The target was a bacterial DUF1330 domain-containing protein.

Target sequence: MAQPMFVLVQFNVKDFPKYFEQYGSLMSAVVGKFGGQFLAASGDVVVQEGQSSGNLTAIIRFPSKEAATAMYESEEYAPLKAKRINELTDGGNLIFIPGLETI

Starting antibody Fv, with heavy (HC) and light (LC) chains each numbered sequentially: VH: EVQLVESGGGLVQPGGSLRLSCAASGFTFSIYLMNWVRQAPGKGLEWVGQIIPKSFYGTTHYAESVKGRFTISRDDSKNSLYLQMNSLKTEDTAVYYCARGNLFNPSDIYWGQGTTVTVSS VL: DIVMTQTPLSLSVTPGQPASISCKSSQSLPELFGVTFLNWVLQKPGQSPQRLIYEVSKRDSGVPDRFSGSGSGTDFTLKISRVEAEDVGVYYCMQSVIRFTFGQGTKLEIK

All structures and binding effects described here were computed, not measured.

## Step 1: HC 57 and 104

HC Y57L + HC F104N made predicted binding much weaker. HC Tyr57 had touched target Phe16, Gly43 and Asn55 and hydrogen-bonded to the Gly43 backbone, while HC Phe104 lay against target Phe20 and Ala41. The variant could not be placed reliably, and losing either ring may have been responsible.

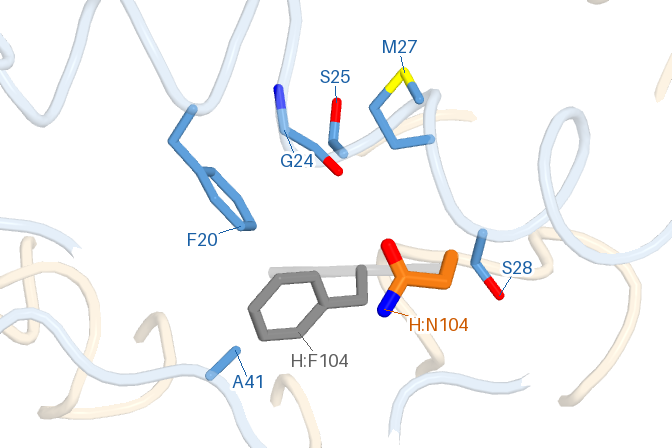
HC F104N near target Phe20 and Ala41, with the old side chain gray, the new one orange and target residues blue. Here and below, any dashes link polar atoms that lie close in one sampled model; some don't hold up in repeat predictions, and the text doesn't count them.

## Step 2: LC 33

LC F33A left predicted binding about the same and was not kept. The phenylalanine had reached target Ala29, Val30, Lys33 and Glu76, whereas alanine met only Lys33. The ring apparently added little despite its contacts.

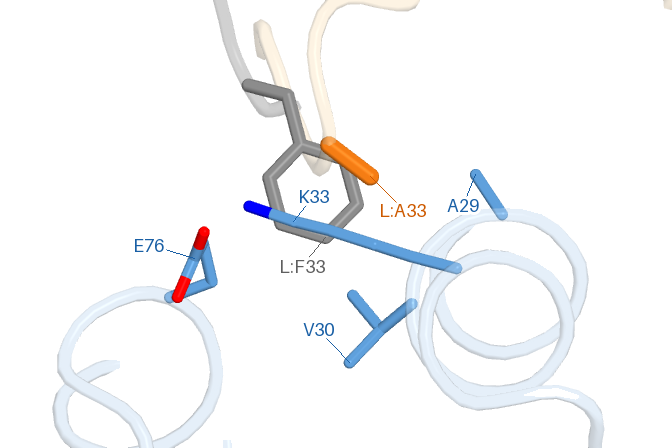
LC F33A beside target Ala29, Val30, Lys33 and Glu76.

## Step 3: HC 55 and LC 32

With HC S55D + LC L32V, predicted binding was much stronger, and this became the parent sequence. HC Asp55 kept serine's backbone hydrogen bonds to target Gly43 and Asp44 and added bonds to Ser42 and the Gly43 backbone, although its charge sat near that of Asp44.

The shorter LC Val32 still touched target Leu26 and Val30 but no longer Leu80. Elsewhere, LC Arg99 gained a salt bridge to target Glu21. The new polar contacts may have helped, but neither change was tested alone.

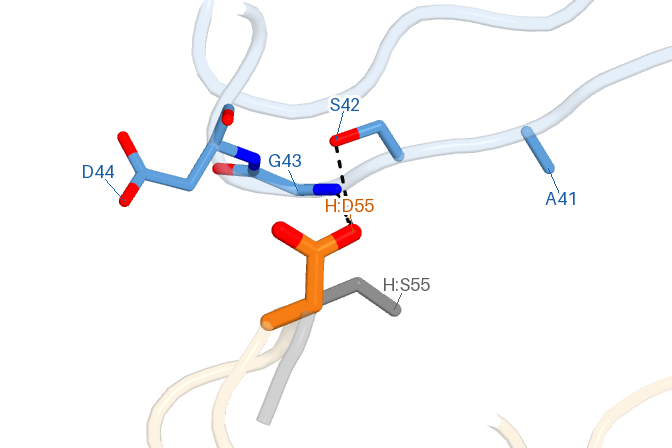
HC S55D beside target Ser42, Gly43 and Asp44.

## Step 4: HC 103 and LC 33

Predicted binding weakened sharply with HC L103Y + LC F33R. HC Leu103 had rested on target Phe20, and LC Phe33 on target Val30, Lys33, Phe34 and Glu76. No dependable model emerged, so crowding by tyrosine and repulsion between arginine and target Lys33 remained guesses.

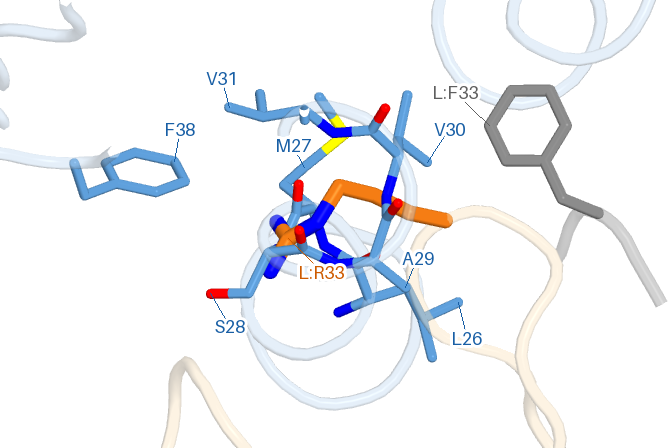
LC F33R overlaid on the parent pose, near target Ala29 and Val30.

## Step 5: LC 33 and 97

LC F33Y + LC V97T gave much weaker predicted binding. Each introduced a hydroxyl, one on the ring beside target Val30 and Phe34, the other where valine had touched target Glu21 and Leu26. Burying polar groups can be costly, but the variant's placement was too uncertain to confirm that explanation.

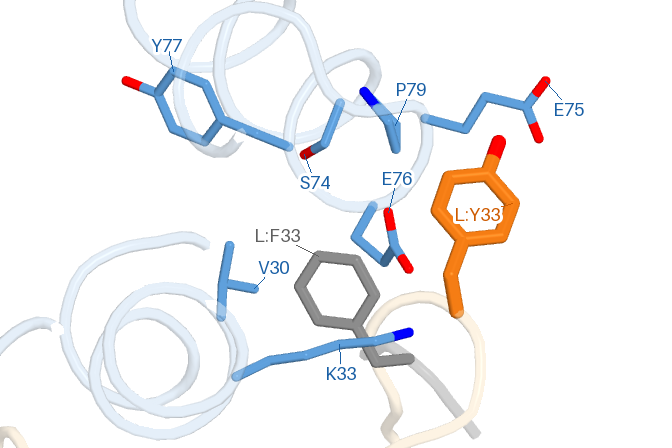
LC F33Y near target Val30, Lys33 and Glu76.

## Step 6: HC 56

After HC F56W, predicted binding was far weaker. This CDR-H2 phenylalanine had nestled between target Phe16 and Phe20 on a helix, Ser42 and Leu56 on strands, and Gly43 in a loop. Tryptophan yielded no trustworthy complex, suggesting that the pocket was selective for shape as well as hydrophobicity.

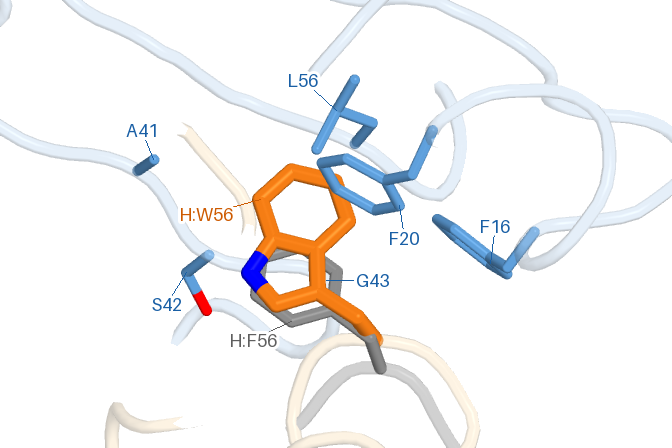
HC F56W overlaid on the parent pose, among target Phe16, Phe20 and Leu56.

## Step 7: HC 104 and LC 33

HC F104M + LC F33Y greatly weakened predicted binding. Flexible methionine replaced the ring against target Phe20 and Ala41, and tyrosine again replaced the ring beside target Val30 and Phe34. The new contacts could not be assigned, and because LC F33Y also appeared in step 5, methionine could not be singled out.

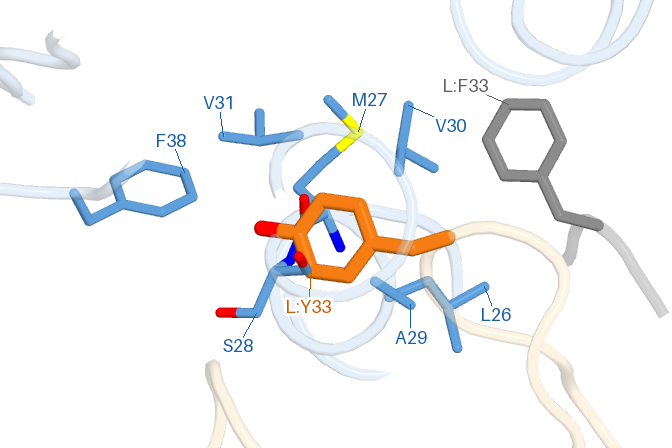
LC F33Y superposed on the parent pose, near target Ala29 and Val30.

## Step 8: HC 55 and 104

Much weaker predicted binding followed HC D55Y + HC F104I. The pair removed the carboxylate beside target Ser42 and the flat ring against target Phe20 and Ala41. Either bulky tyrosine or branched isoleucine might have fitted poorly, but the bound arrangement was unresolved.

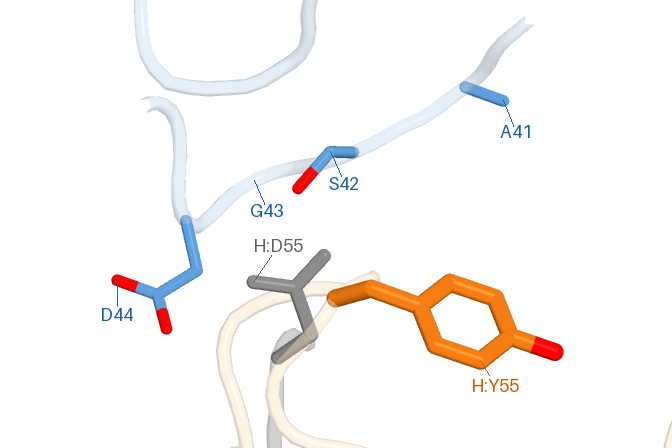
HC D55Y beside target Ser42, Gly43 and Asp44.

## Step 9: HC 56 and 103

For HC F56L + HC L103I, predicted binding was far weaker. Both original residues had touched target Phe20, and the variant found no convincing position. Since both replacements were hydrophobic, greasiness alone seemed insufficient around this target ring.

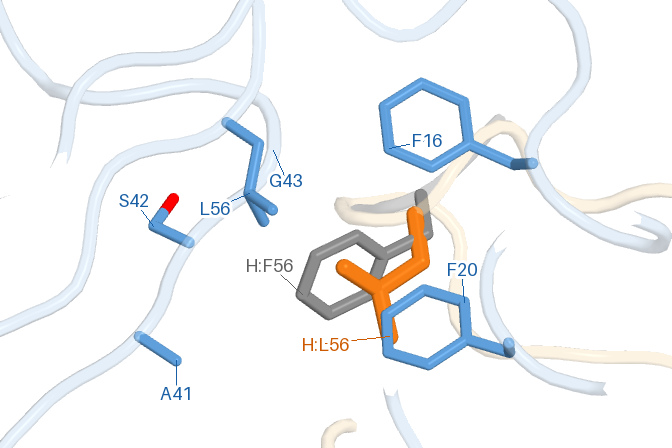
HC F56L overlaid on the parent pose, among target Phe16, Phe20 and Leu56.

## Step 10: HC 103

HC L103F weakened predicted binding. Phenylalanine touched target Phe20 as leucine had, and LC Val35 gained a contact with target Ala29. However, HC Thr59 left target Pro17, LC Ile98 left target Ser25, and the LC Arg99 salt bridge disappeared. The larger side chain may have shifted how the antibody sat.

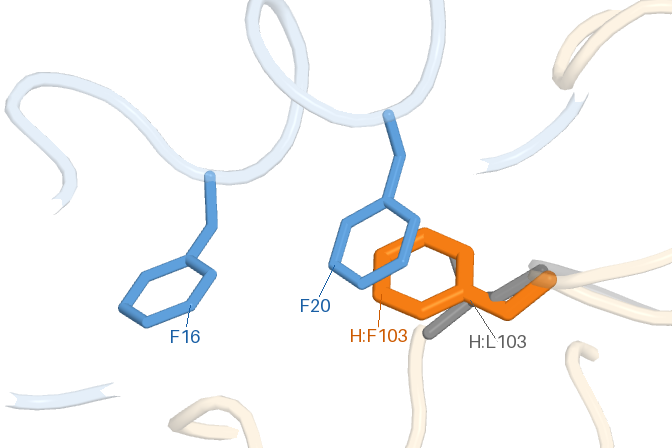
HC L103F beside target Phe16 and Phe20.

## Step 11: LC 97

Predicted binding was essentially unchanged by LC V97L, so the parent sequence stayed. Leucine kept the contact with target Leu26 and traded Glu21 for Ser25. New contacts elsewhere, with target Ser25, Phe38 and Leu80, perhaps offset the loss of the Glu21 salt bridge and a hydrogen bond to target Ser28.

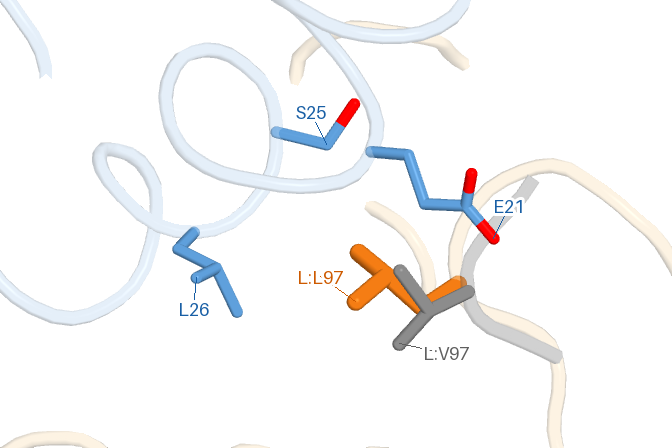
LC V97L beside target Glu21, Ser25 and Leu26.

## Step 12: HC 52

HC I52F made predicted binding much stronger and was carried forward. Isoleucine had made no consistent contact, whereas phenylalanine reached target Pro17. Aromatic faces pair well with proline rings, which plausibly explained the gain.

HC Tyr57, HC Phe104 and LC Val32 also gained contacts with target Gly43, Phe38 and Leu80, respectively. HC Asp55 lost a hydrogen bond to target Gly43 but escaped the nearby charge of Asp44.

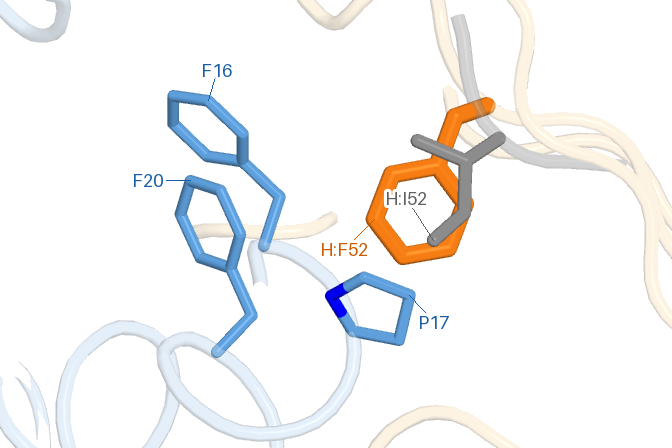
HC I52F beside target Phe16, Pro17 and Phe20.

## Step 13: HC 52 and LC 30

With HC F52I + LC P30Q, predicted binding became far weaker. HC Ile52 only grazed target Phe16 and Pro17, while LC Gln30 touched target Leu26 as proline had. Given step 12, losing the ring was the likelier cause, though glutamine may have contributed.

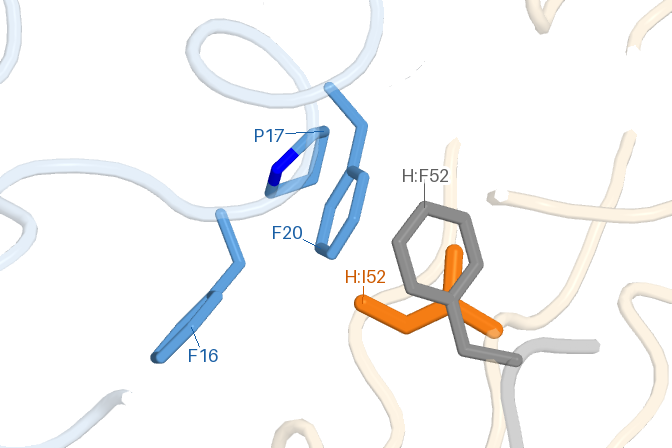
HC F52I beside target Phe16, Pro17 and Phe20.

## Step 14: HC 56 and LC 32

HC F56R + LC V32Q weakened predicted binding severely. Arginine replaced the ring among target Phe16, Phe20 and Leu56, and glutamine replaced the valine against target Leu26, Ala29 and Leu80. Both nonpolar sites probably suited polar groups poorly, although no reliable structure showed where they went.

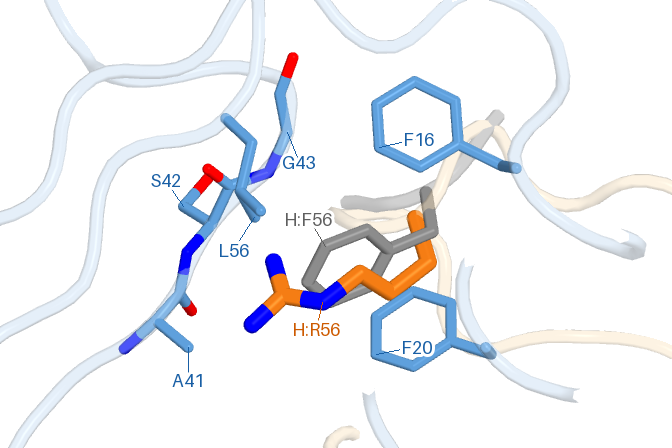
HC F56R superposed on the parent pose, among target Phe16, Phe20 and Leu56.

## Step 15: HC 104

Predicted binding was weaker with HC F104L. Leucine kept the contact with target Phe38 and gained a backbone hydrogen bond to Ser28, but no longer reached Phe20 or Ala41. Some LC contacts with target Ala29 and Leu80 also went. Spanning this patch from CDR-H3 seemed to require the ring.

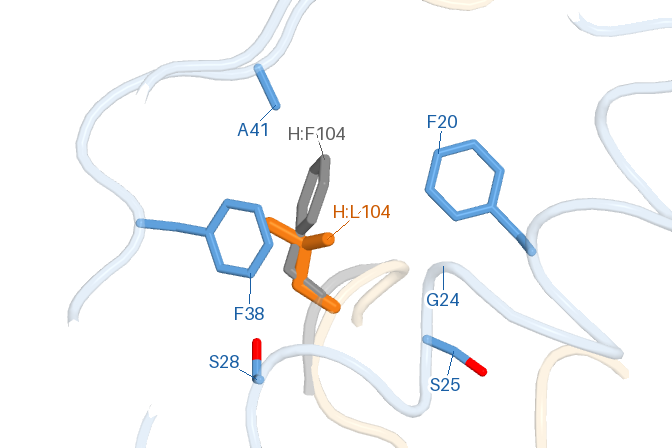
HC F104L among target Phe20, Ser28, Phe38 and Ala41.

## Step 16: HC 104

HC F104Q produced much weaker predicted binding. Glutamine made the same backbone bond to target Ser28 but lost Phe20, Phe38 and Ala41 altogether, and HC Phe56 also slipped off target Ala41. The order of phenylalanine, then leucine, then glutamine suggested that nonpolar coverage mattered more than that hydrogen bond.

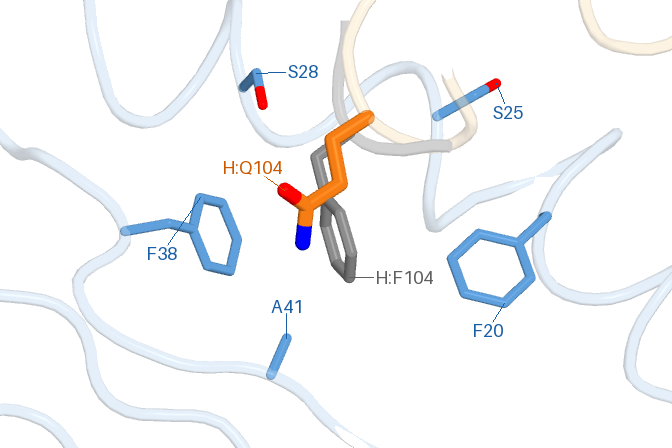
HC F104Q among target Phe20, Ser28, Phe38 and Ala41.

## Step 17: HC 57 and LC 33

HC Y57G + LC F33A strengthened predicted binding and became the parent sequence. Glycine gave up tyrosine's packing and hydrogen bond at target Gly43 and merely brushed Phe16. LC Ala33 kept target Val30, Lys33 and Glu76, exchanging Phe34 for Ala29. HC Asp55 lost its backbone bonds to target Gly43 and Asp44 and again approached the latter's charge.

These contacts did not explain the gain. Glycine may have relaxed CDR-H2, but it was never tested alone.

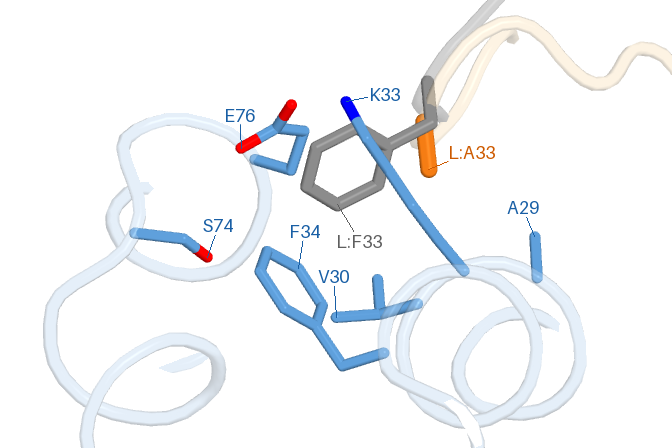
LC F33A beside target Ala29, Val30, Lys33 and Glu76.

## Step 18: HC 53 and LC 33

HC P53T + LC A33F made little difference to predicted binding and was not retained. Neither residue at HC 53 touched the target consistently. The restored LC ring traded target Ala29 for Phe34, while HC Asp55 gained contacts with target Gly43 and Asp44. As in step 2, the ring offered no evident advantage.

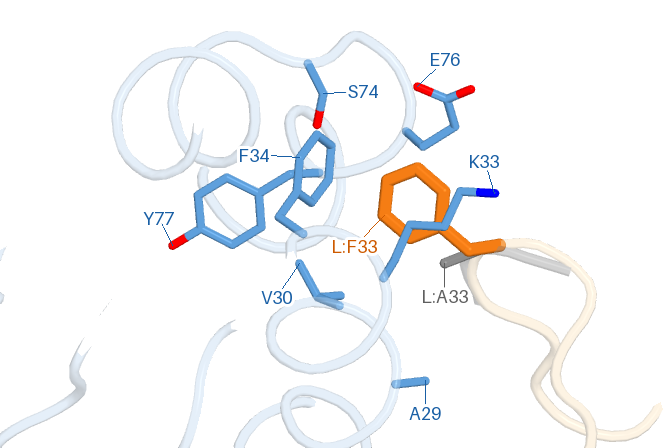
LC A33F beside target Val30, Lys33, Phe34 and Glu76.

## The resulting design

The best design came from step 17 and carried HC I52F + HC S55D + HC Y57G + LC L32V + LC F33A. Its interface was modelled with confidence, and its predicted binding was much stronger than that of the starting Fv.

Final sequence: VH: EVQLVESGGGLVQPGGSLRLSCAASGFTFSIYLMNWVRQAPGKGLEWVGQIFPKDFGGTTHYAESVKGRFTISRDDSKNSLYLQMNSLKTEDTAVYYCARGNLFNPSDIYWGQGTTVTVSS VL: DIVMTQTPLSLSVTPGQPASISCKSSQSLPEVAGVTFLNWVLQKPGQSPQRLIYEVSKRDSGVPDRFSGSGSGTDFTLKISRVEAEDVGVYYCMQSVIRFTFGQGTKLEIK

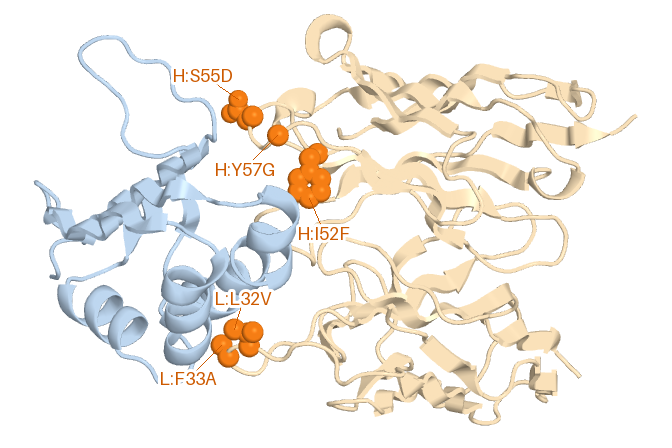
The final complex, with the target pale blue, the binder pale orange and side chains that differ from the start as orange spheres.

## What the target wanted

The predictions favored phenylalanine at three HC positions: 52 against target Pro17, 56 among target Phe16, Phe20 and Leu56, and 104 across target Phe20, Phe38 and Ala41. At HC 103, leucine was preferred to phenylalanine. HC Asp55, hydrogen-bonded to target Ser42, and LC Val32 were favored as a pair, as were the small HC Gly57 and LC Ala33.

Along the target's helical surface from Glu21 to Lys33, the models accepted some variation in nonpolar size: alanine or phenylalanine at LC 33, and valine or leucine at LC 97. They argued against enlarging HC Phe56 or making HC Phe104 smaller or polar. Polar or charged replacements at HC 56 and LC 30, 32, 33 and 97 also accompanied weaker predicted binding, though only in paired changes that left their individual effects uncertain.